# A minibinder against a bacterial CoA pyrophosphatase

The binder covers a patch of gammaproteobacterial CoA pyrophosphatase made up of an acidic loop, a leucine-bearing helix, a helical turn with neighboring proline and tryptophan, and a little of a strand. All structures and binding effects here come from computation, not from laboratory measurement.

Target sequence: MMVSELINQAAVMVLLSEGPSGERVLLTRRAEHLNQHAGEIALPGGKWEPADPDLLTTALRETHEEVGIPPWKVEVLGTLPAAYTRRGVKVTPYIGRVAHDVELVANLEELDEMFWIPIEFLKQDKRKRTDRYQHLGKVFWAPAYVYEQHLVWGFTARVLVELLRVHYGVVLQAPEGAC

Starting binder, 75 residues: MTVEEFLERYENEELREKLREALEAVREARERGDELSEDEIAERLHDEASKDLPHVAIRAALSFRRLARLVLEER

Predicted starting complex, target first:
């Protein structure tokens, strides 16, 4: 039993769907009334709870609660490397596929907006800026993108870099000296 | 594979009983002439299991469409 290993960990769901211009990924905008990260663009997900037997359960539970997609409509494809938030929370991203016409139901207590971003937009790598940050003595990086007035940056953007690399085989150019 | 063989893959006995009960209700509805889709059956399984076992039901629900398909393939 590894319950102590999951304390202060989180999971997010990278939801892929077929869209009009190819595959797309679901993002949310956090509700403005939240205590932390209000208004930021995020992936569905949240912190592990003791009743969750694993982080995949966390990702699926939070996805259902936040965007209305029940677990049985998600085809789980795998994971991406864990990443860390600015506050040092270890987050494991899971990749899931849903139908092109999946119904989304926003939980307005958690988010203000949901939107799809085309994978082809991400591949174009039209960065507004490139952010660098340190973790465990290494320099990492994330791009900042603007998509239809949404600023996608920080942890969320880093996960998308890893999605392109691991799932799509597309390696975006890192700044010099960064991982 | 049969429904019962598939149910034995779940380790949680209470979950297996909940799913068995839900599947019997599905069979009765079909005998009355109701046409239920895989998705409708999966939703019923999830709803029933979630009443008492919400986190176990979440994890198990990944396979509920397969279980629904098996019951639909019965005579």
């Amino acid at each position: 039993m590894m319950v102590s290993e999951l304390i202060n960990q989180a999971a997010v769901m990278v939801l892929l769907s077929e869209g009009p211009s190819g595959e797309r990924v679901l993002l949310t905008r956090r509700a403005e009334h939240l205590n932390q990260h209000a208004g930021e663009i995020a992936l569905p997900g949240g912190k592990w709870e003791p009743a969750d037997p694993d982080l995949l359960t966390t990702a699926l539970r939070e996805t259902h609660e936040e965007v209305g997609i029940p677990p049985w409509k998600v085809e789980v494809l795998g994971t991406l490397p864990a990443a860390y938030t600015r506050r040092g929370v270890k987050v494991t991203p899971y990749i899931g596929r849903v139908a092109h016409d999946v119904e989304l139901v926003a939980n307005l207590e958690e988010l203000d907006e949901m939107f799809w971003i085309p994978i082809e937009f991400l591949k174009q790598d039209k960065r507004k800026r490139t952010d660098r940050y340190q973790h465990l003595g290494k320099v990492f990086w994330a791009p900042a993108y603007v998509y239809e007035q949404h600023l996608v940056w920080g942890f969320t953007a880093r996960v998308l870099v890893e999605l392109l690399r691991v799932h799509y085989g597309v390696v975006l150019q890192a700044p010099e000296g960064a991982c | 594979m049969t429904v019962e063989e598939f149910l034995e893959r779940y380790e949680n006995e209470e979950l297996r009983e909940k799913l068995r009960e839900a599947l019997e209700a599905v069979r009765e509805a079909r005998e009355r002439g109701d046409e239920l889709s895989e998705d409708e059956i999966a939703e019923r399984l999830h709803d029933e299991a979630s009443k008492d076992l919400p986190h176990v039901a979440i994890r198990a629900a990944l396979s509920f469409r397969r279980l629904a398909r098996l019951v639909l393939e019965e005579r």

From binder helix 3, Ala42, Glu43 and His46 rest against target Trp72. Binder helix 4 spans the patch: His55 and Arg59 meet the acidic loop, Ile58 and Leu62 cover target Leu60, and Ala61 and Arg65 reach target Pro71 and Trp72, respectively.

## The Trp72 rim and outlying helix 1

Binder Asp39, in helix 3, only grazes target Trp72. Does D39V reduce binding?

Result: Yes, predicted binding falls sharply, and the starting design remains the parent, the best so far and the base for the next mutant. The mutant has no reliable placement on the target. So faint a contact does not explain this, though valine's poor fit to helices may contribute.

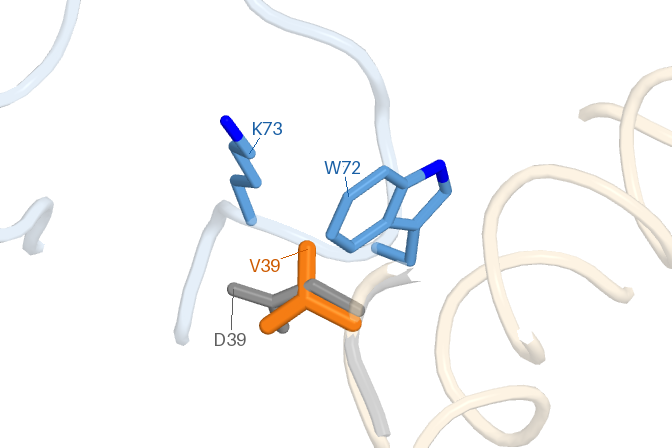
D39V overlaid on the parent's pose, with the old side chain gray, the new one orange, and target Trp72 and Lys73 blue. These views use one predicted model apiece and draw its polar contacts as dashes; the text counts only contacts that most of the models share.

Binder Glu8, in helix 1, makes no consistent contact with the target. A colleague thinks E8R binds more poorly than the parent. Do you agree?

Result: No, it is predicted to bind more strongly, and E8R is carried forward. Arg8 has no lasting target contact either, so the interface does not explain the gain.

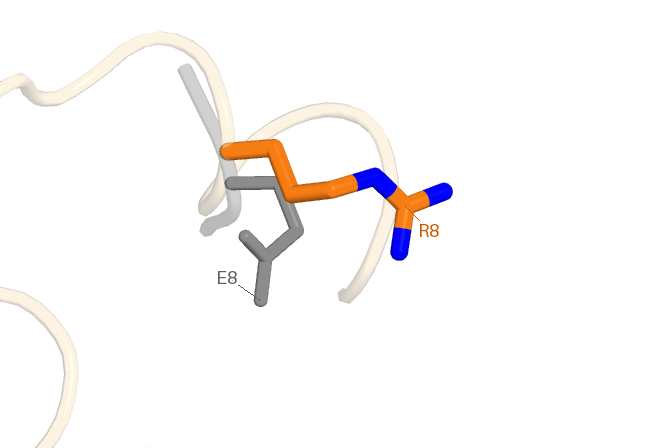
E8R, with no target residue near enough to draw.

## Helix 4 at the acidic loop and Pro71

Binder His55 lies against Ala51 and Asp52 in the target's loop. What is your call on H55K: keep, cut or indifferent?

Result: Cut; predicted binding is far worse, and the bound arrangement becomes uncertain. Lysine might seem suited to a neighboring aspartate, but its flexible chain probably cannot replace a compact, polar ring.

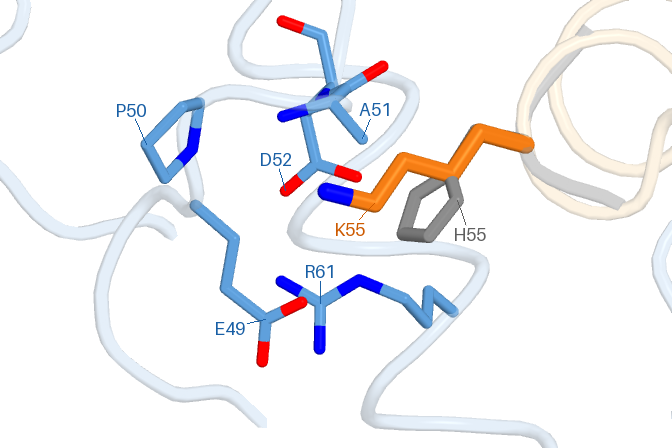
H55K overlaid on the parent's pose, near target Glu49, Ala51, Asp52 and Arg61.

H55L puts a hydrophobic side chain where the same histidine meets target Ala51 and Asp52. Is it positive, negative or null for affinity?

Result: Strongly negative, by prediction. No dependable complex emerges. Leucine has roughly histidine's bulk, but presumably lacks the shape and polarity this loop needs.

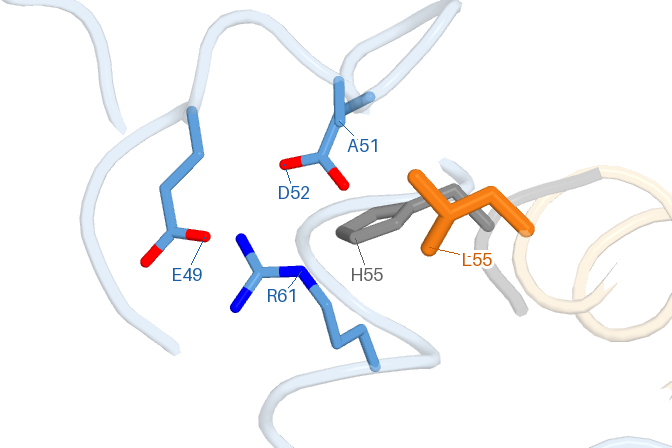
H55L beside target Glu49, Ala51, Asp52 and Arg61.

Binder Ala61 sets its methyl group against target Pro71. Does A61Q weaken binding?

Result: Yes, modelled binding is much weaker, with no clear position for the binder. Glutamine is probably too long for a spot where helix 4 runs close to the target.

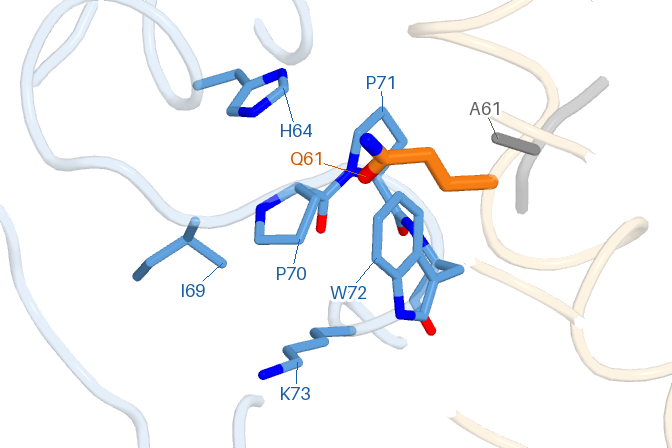
A61Q overlaid on the parent's pose, near target His64, Pro71 and Trp72.

## Helix 3 against Trp72

Binder His46 leans on target Trp72. Is a colleague justified in expecting H46Y to bind less well than the parent?

Result: No, predicted binding is far stronger, and this mutant becomes the parent. Tyr46 retains target Trp72 and also reaches His64 and Pro71, while binder Ala61 gains contact with Trp72. The larger aromatic ring likely fills the space among these target rings more completely.

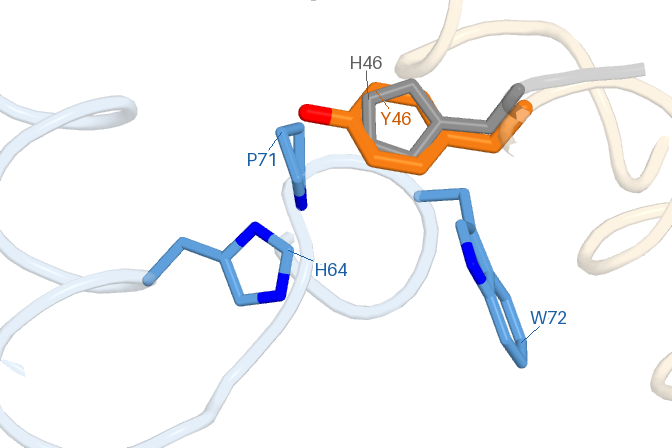
H46Y with target His64, Pro71 and Trp72.

Binder Ala42, one turn from Tyr46, also touches target Trp72. Would you keep A42W, cut it or be indifferent?

Result: Cut it; computed binding deteriorates greatly, and the binder cannot be placed with confidence. A second indole probably finds no room where a methyl group already reaches the target's tryptophan.

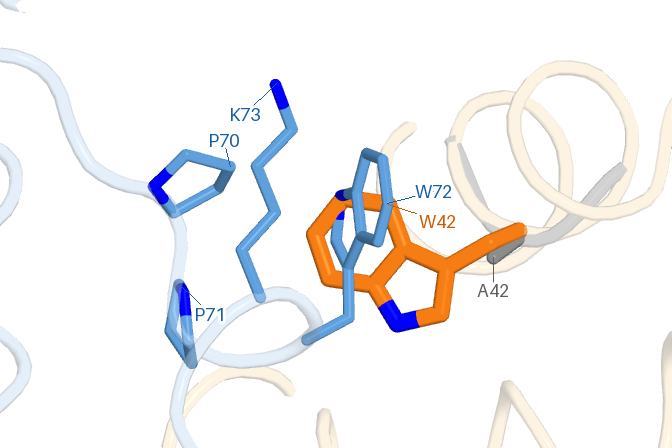
A42W overlaid on the parent's pose, near target Pro70, Pro71, Trp72 and Lys73.

A42N replaces the same alanine, against target Trp72, with a modestly larger polar residue. How do you rate it for affinity: positive, negative or null?

Result: Negative in the prediction. Asn42 still touches target Trp72, but binder Asp39 and Arg65 no longer do. Together with A42W, this suggests that added bulk here disturbs the packing around the tryptophan.

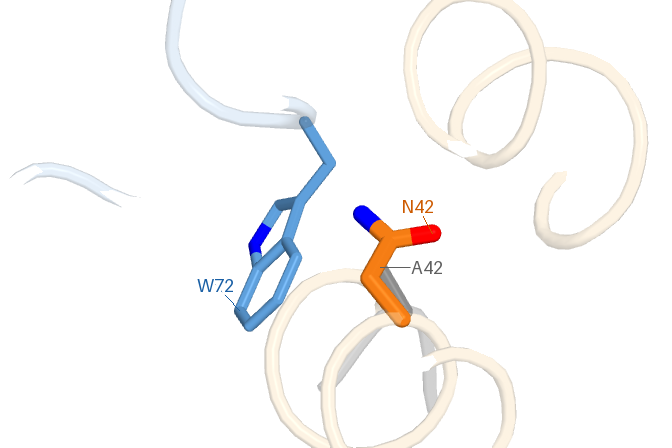
A42N next to target Trp72.

## Across the patch, between the loop and the helical turn

Binder Arg59, in helix 4, forms a salt bridge with target Asp54 and lies against Leu56. Does R59K reduce binding?

Result: Yes, predicted binding declines. Lys59 preserves the salt bridge but loses target Leu56, suggesting that arginine's reach and broad guanidinium group supply packing as well as charge.

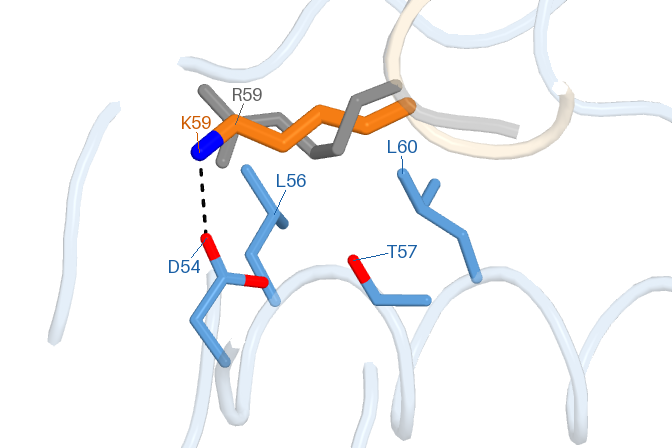
R59K with target Asp54, Leu56, Thr57 and Leu60.

Binder Tyr46 contacts target His64, Pro71 and Trp72. A colleague suspects that Y46V binds more poorly than the parent. What is your opinion?

Result: The prediction sides with your colleague by a wide margin, and yields no trustworthy complex. Valine is probably too short to cover the surface that histidine reaches in part and tyrosine more fully.

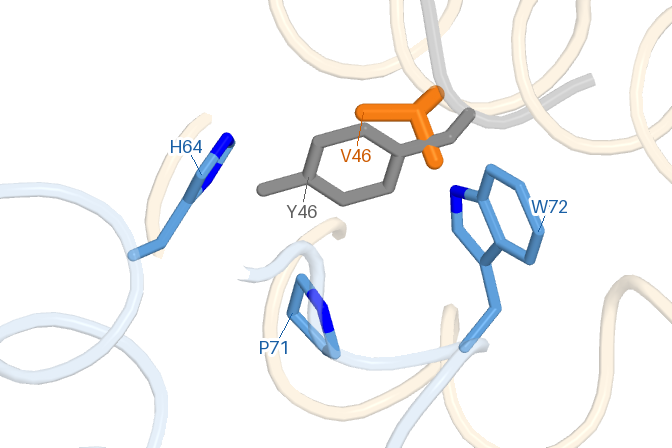
Y46V with target His64, Pro71 and Trp72.

In the current parent, binder His55 touches target Ala51 and Asp52 and hydrogen-bonds to the latter. Your call on H55F: keep, cut or indifferent?

Result: Cut; binding is expected to be much worse. Phe55 touches both loop residues and adds target Arg61, but cannot form the hydrogen bond. Alongside lysine and leucine, this suggests that the site needs ring shape and polarity together, although histidine's hydrogen bond appears in only some models.

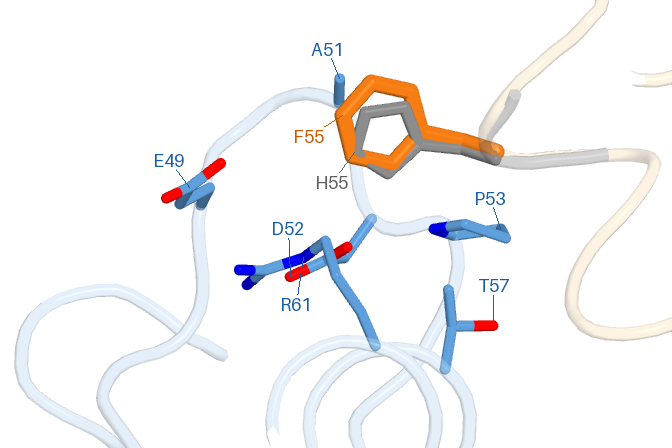
H55F near target Ala51, Asp52, Pro53 and Arg61.

Binder Ala61 now nestles against both Pro71 and Trp72 of the target. Is A61V positive, negative or null for affinity?

Result: Heavily negative, as computed. The mutant finds no convincing pose. Even two extra methyl groups seem to crowd this close approach.

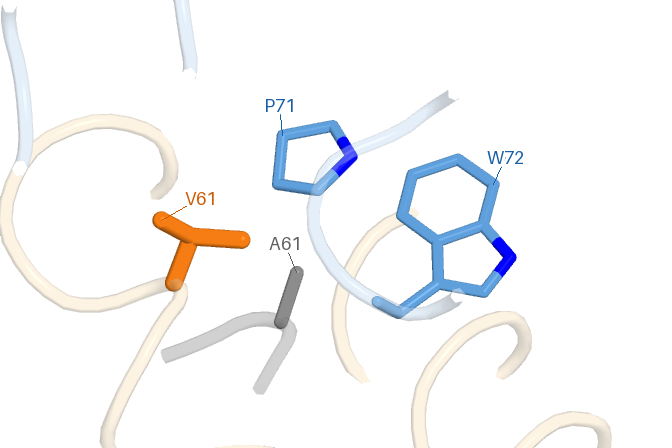
A61V beside target Pro71 and Trp72.

## The outer edge of helix 3

Binder Glu38 has no regular partner on the target. Does E38V reduce binding?

Result: No, predicted binding increases, and E38V joins the parent. Val38 likewise makes no persistent target contact, leaving the gain unexplained. Like E8R, it makes the binder less negative, which might help near an acidic target surface.

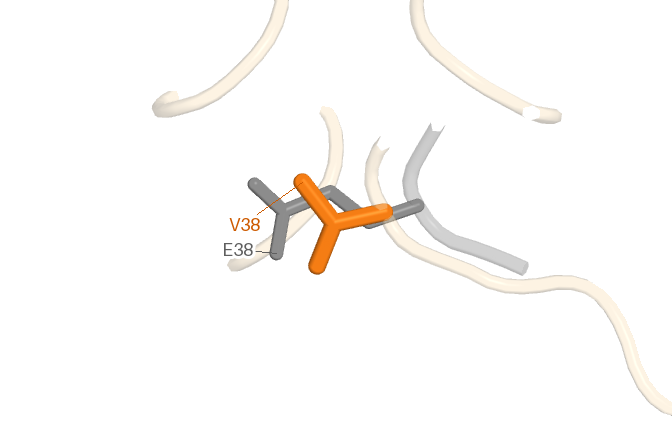
E38V, with no target residue close enough to show.

Next door, binder Asp39 now rests on target Trp72. Is it true, as a colleague supposes, that D39I binds less well than the parent?

Result: Yes, far less well in the prediction, which leaves the binder's position unresolved. Isoleucine and valine are both hydrophobic and branched near the backbone, so either may strain the helix or forfeit a useful charge near target Lys73.

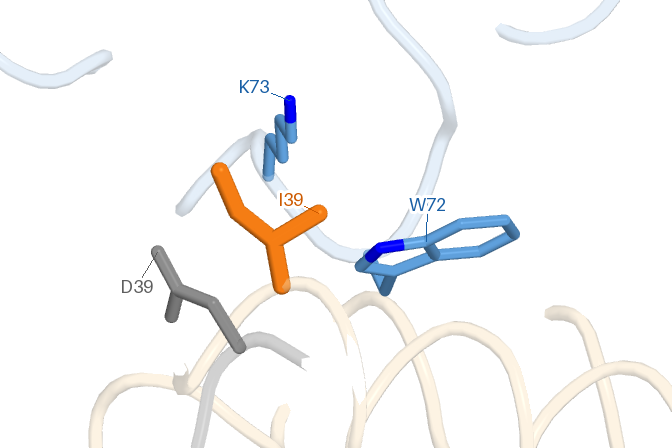
D39I near target Trp72 and Lys73.

## Helix 4 beside Pro71 and Trp72

A61E introduces a carboxylate where binder Ala61 meets target Pro71 and Trp72. Keep, cut or indifferent?

Result: Cut; modelled binding drops steeply, with no well-defined complex. Burying a charge may be costly, but the similar results for glutamine and valine point to size as the shared problem.

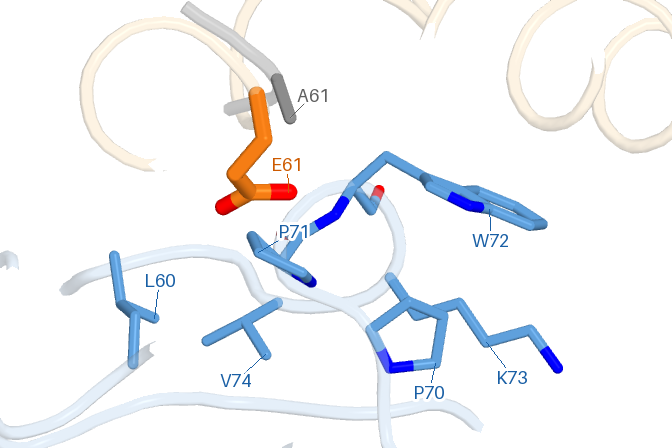
A61E overlaid on the parent's pose, near target Leu60, Pro71, Trp72 and Val74.

Binder Arg65 lies along target Trp72. Would you rate R65D positive, negative or null for affinity?

Result: Negative, according to the prediction. Asp65 still touches Trp72, but the neighboring contacts shift. Binder Asp39 trades target Trp72 for a salt bridge with Lys73, and binder Ala61 gains a backbone-to-backbone hydrogen bond with Trp72. Target Pro71 picks up binder Leu62 but loses Tyr46. The new interactions apparently do not repay the lost packing.

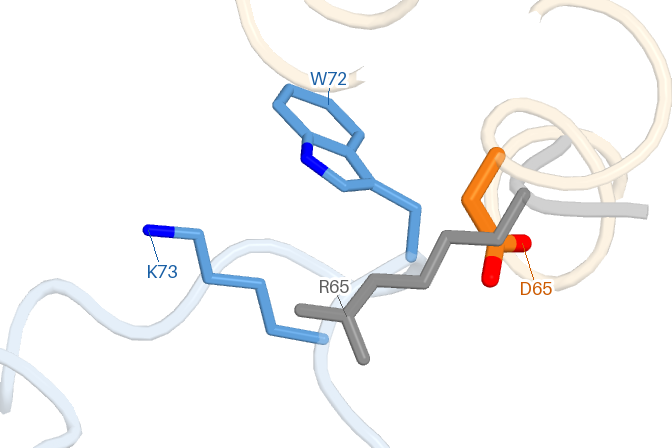
R65D with target Trp72 and Lys73.

## The whole interface

The best design carries E8R, E38V and H46Y, and is predicted to bind far better than the starting one.

Its sequence: MTVEEFLRRYENEELREKLREALEAVREARERGDELSVDEIAERLYDEASKDLPHVAIRAALSFRRLARLVLEER

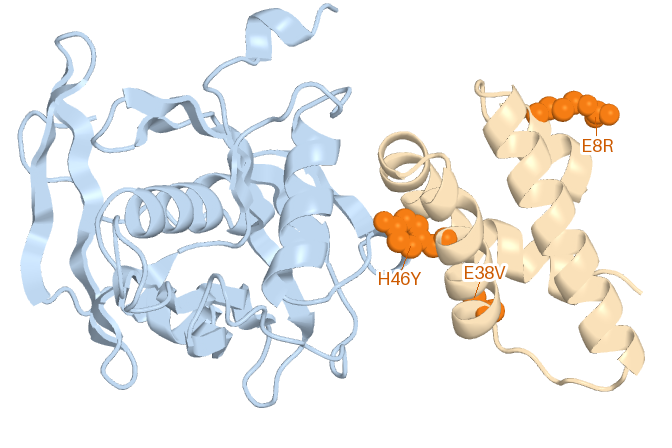
The final complex, with the target pale blue, the binder pale orange, and the side chains from E8R, E38V and H46Y as orange spheres.

The predictions favor a binder that surrounds target Trp72 without crowding it. On the binder, that means tyrosine at 46 to cover both Pro71 and Trp72, small alanines at 42 and 61, and Asp39 and Arg65 at the rim. At the acidic loop, they favor the polar ring of binder His55 and the combined charge and packing of Arg59. Binder Glu43 also touches Trp72, and Ile58 and Leu62 provide hydrophobic cover around target Leu60, though no mutant tests these three. Away from the interface, Arg8 and Val38 are preferred over glutamate for unclear reasons.

The binder changes that the predictions disfavor are added bulk at 42 or 61, valine or isoleucine at 39, valine at 46, lysine at 59, aspartate at 65, and lysine or a hydrophobic residue at 55.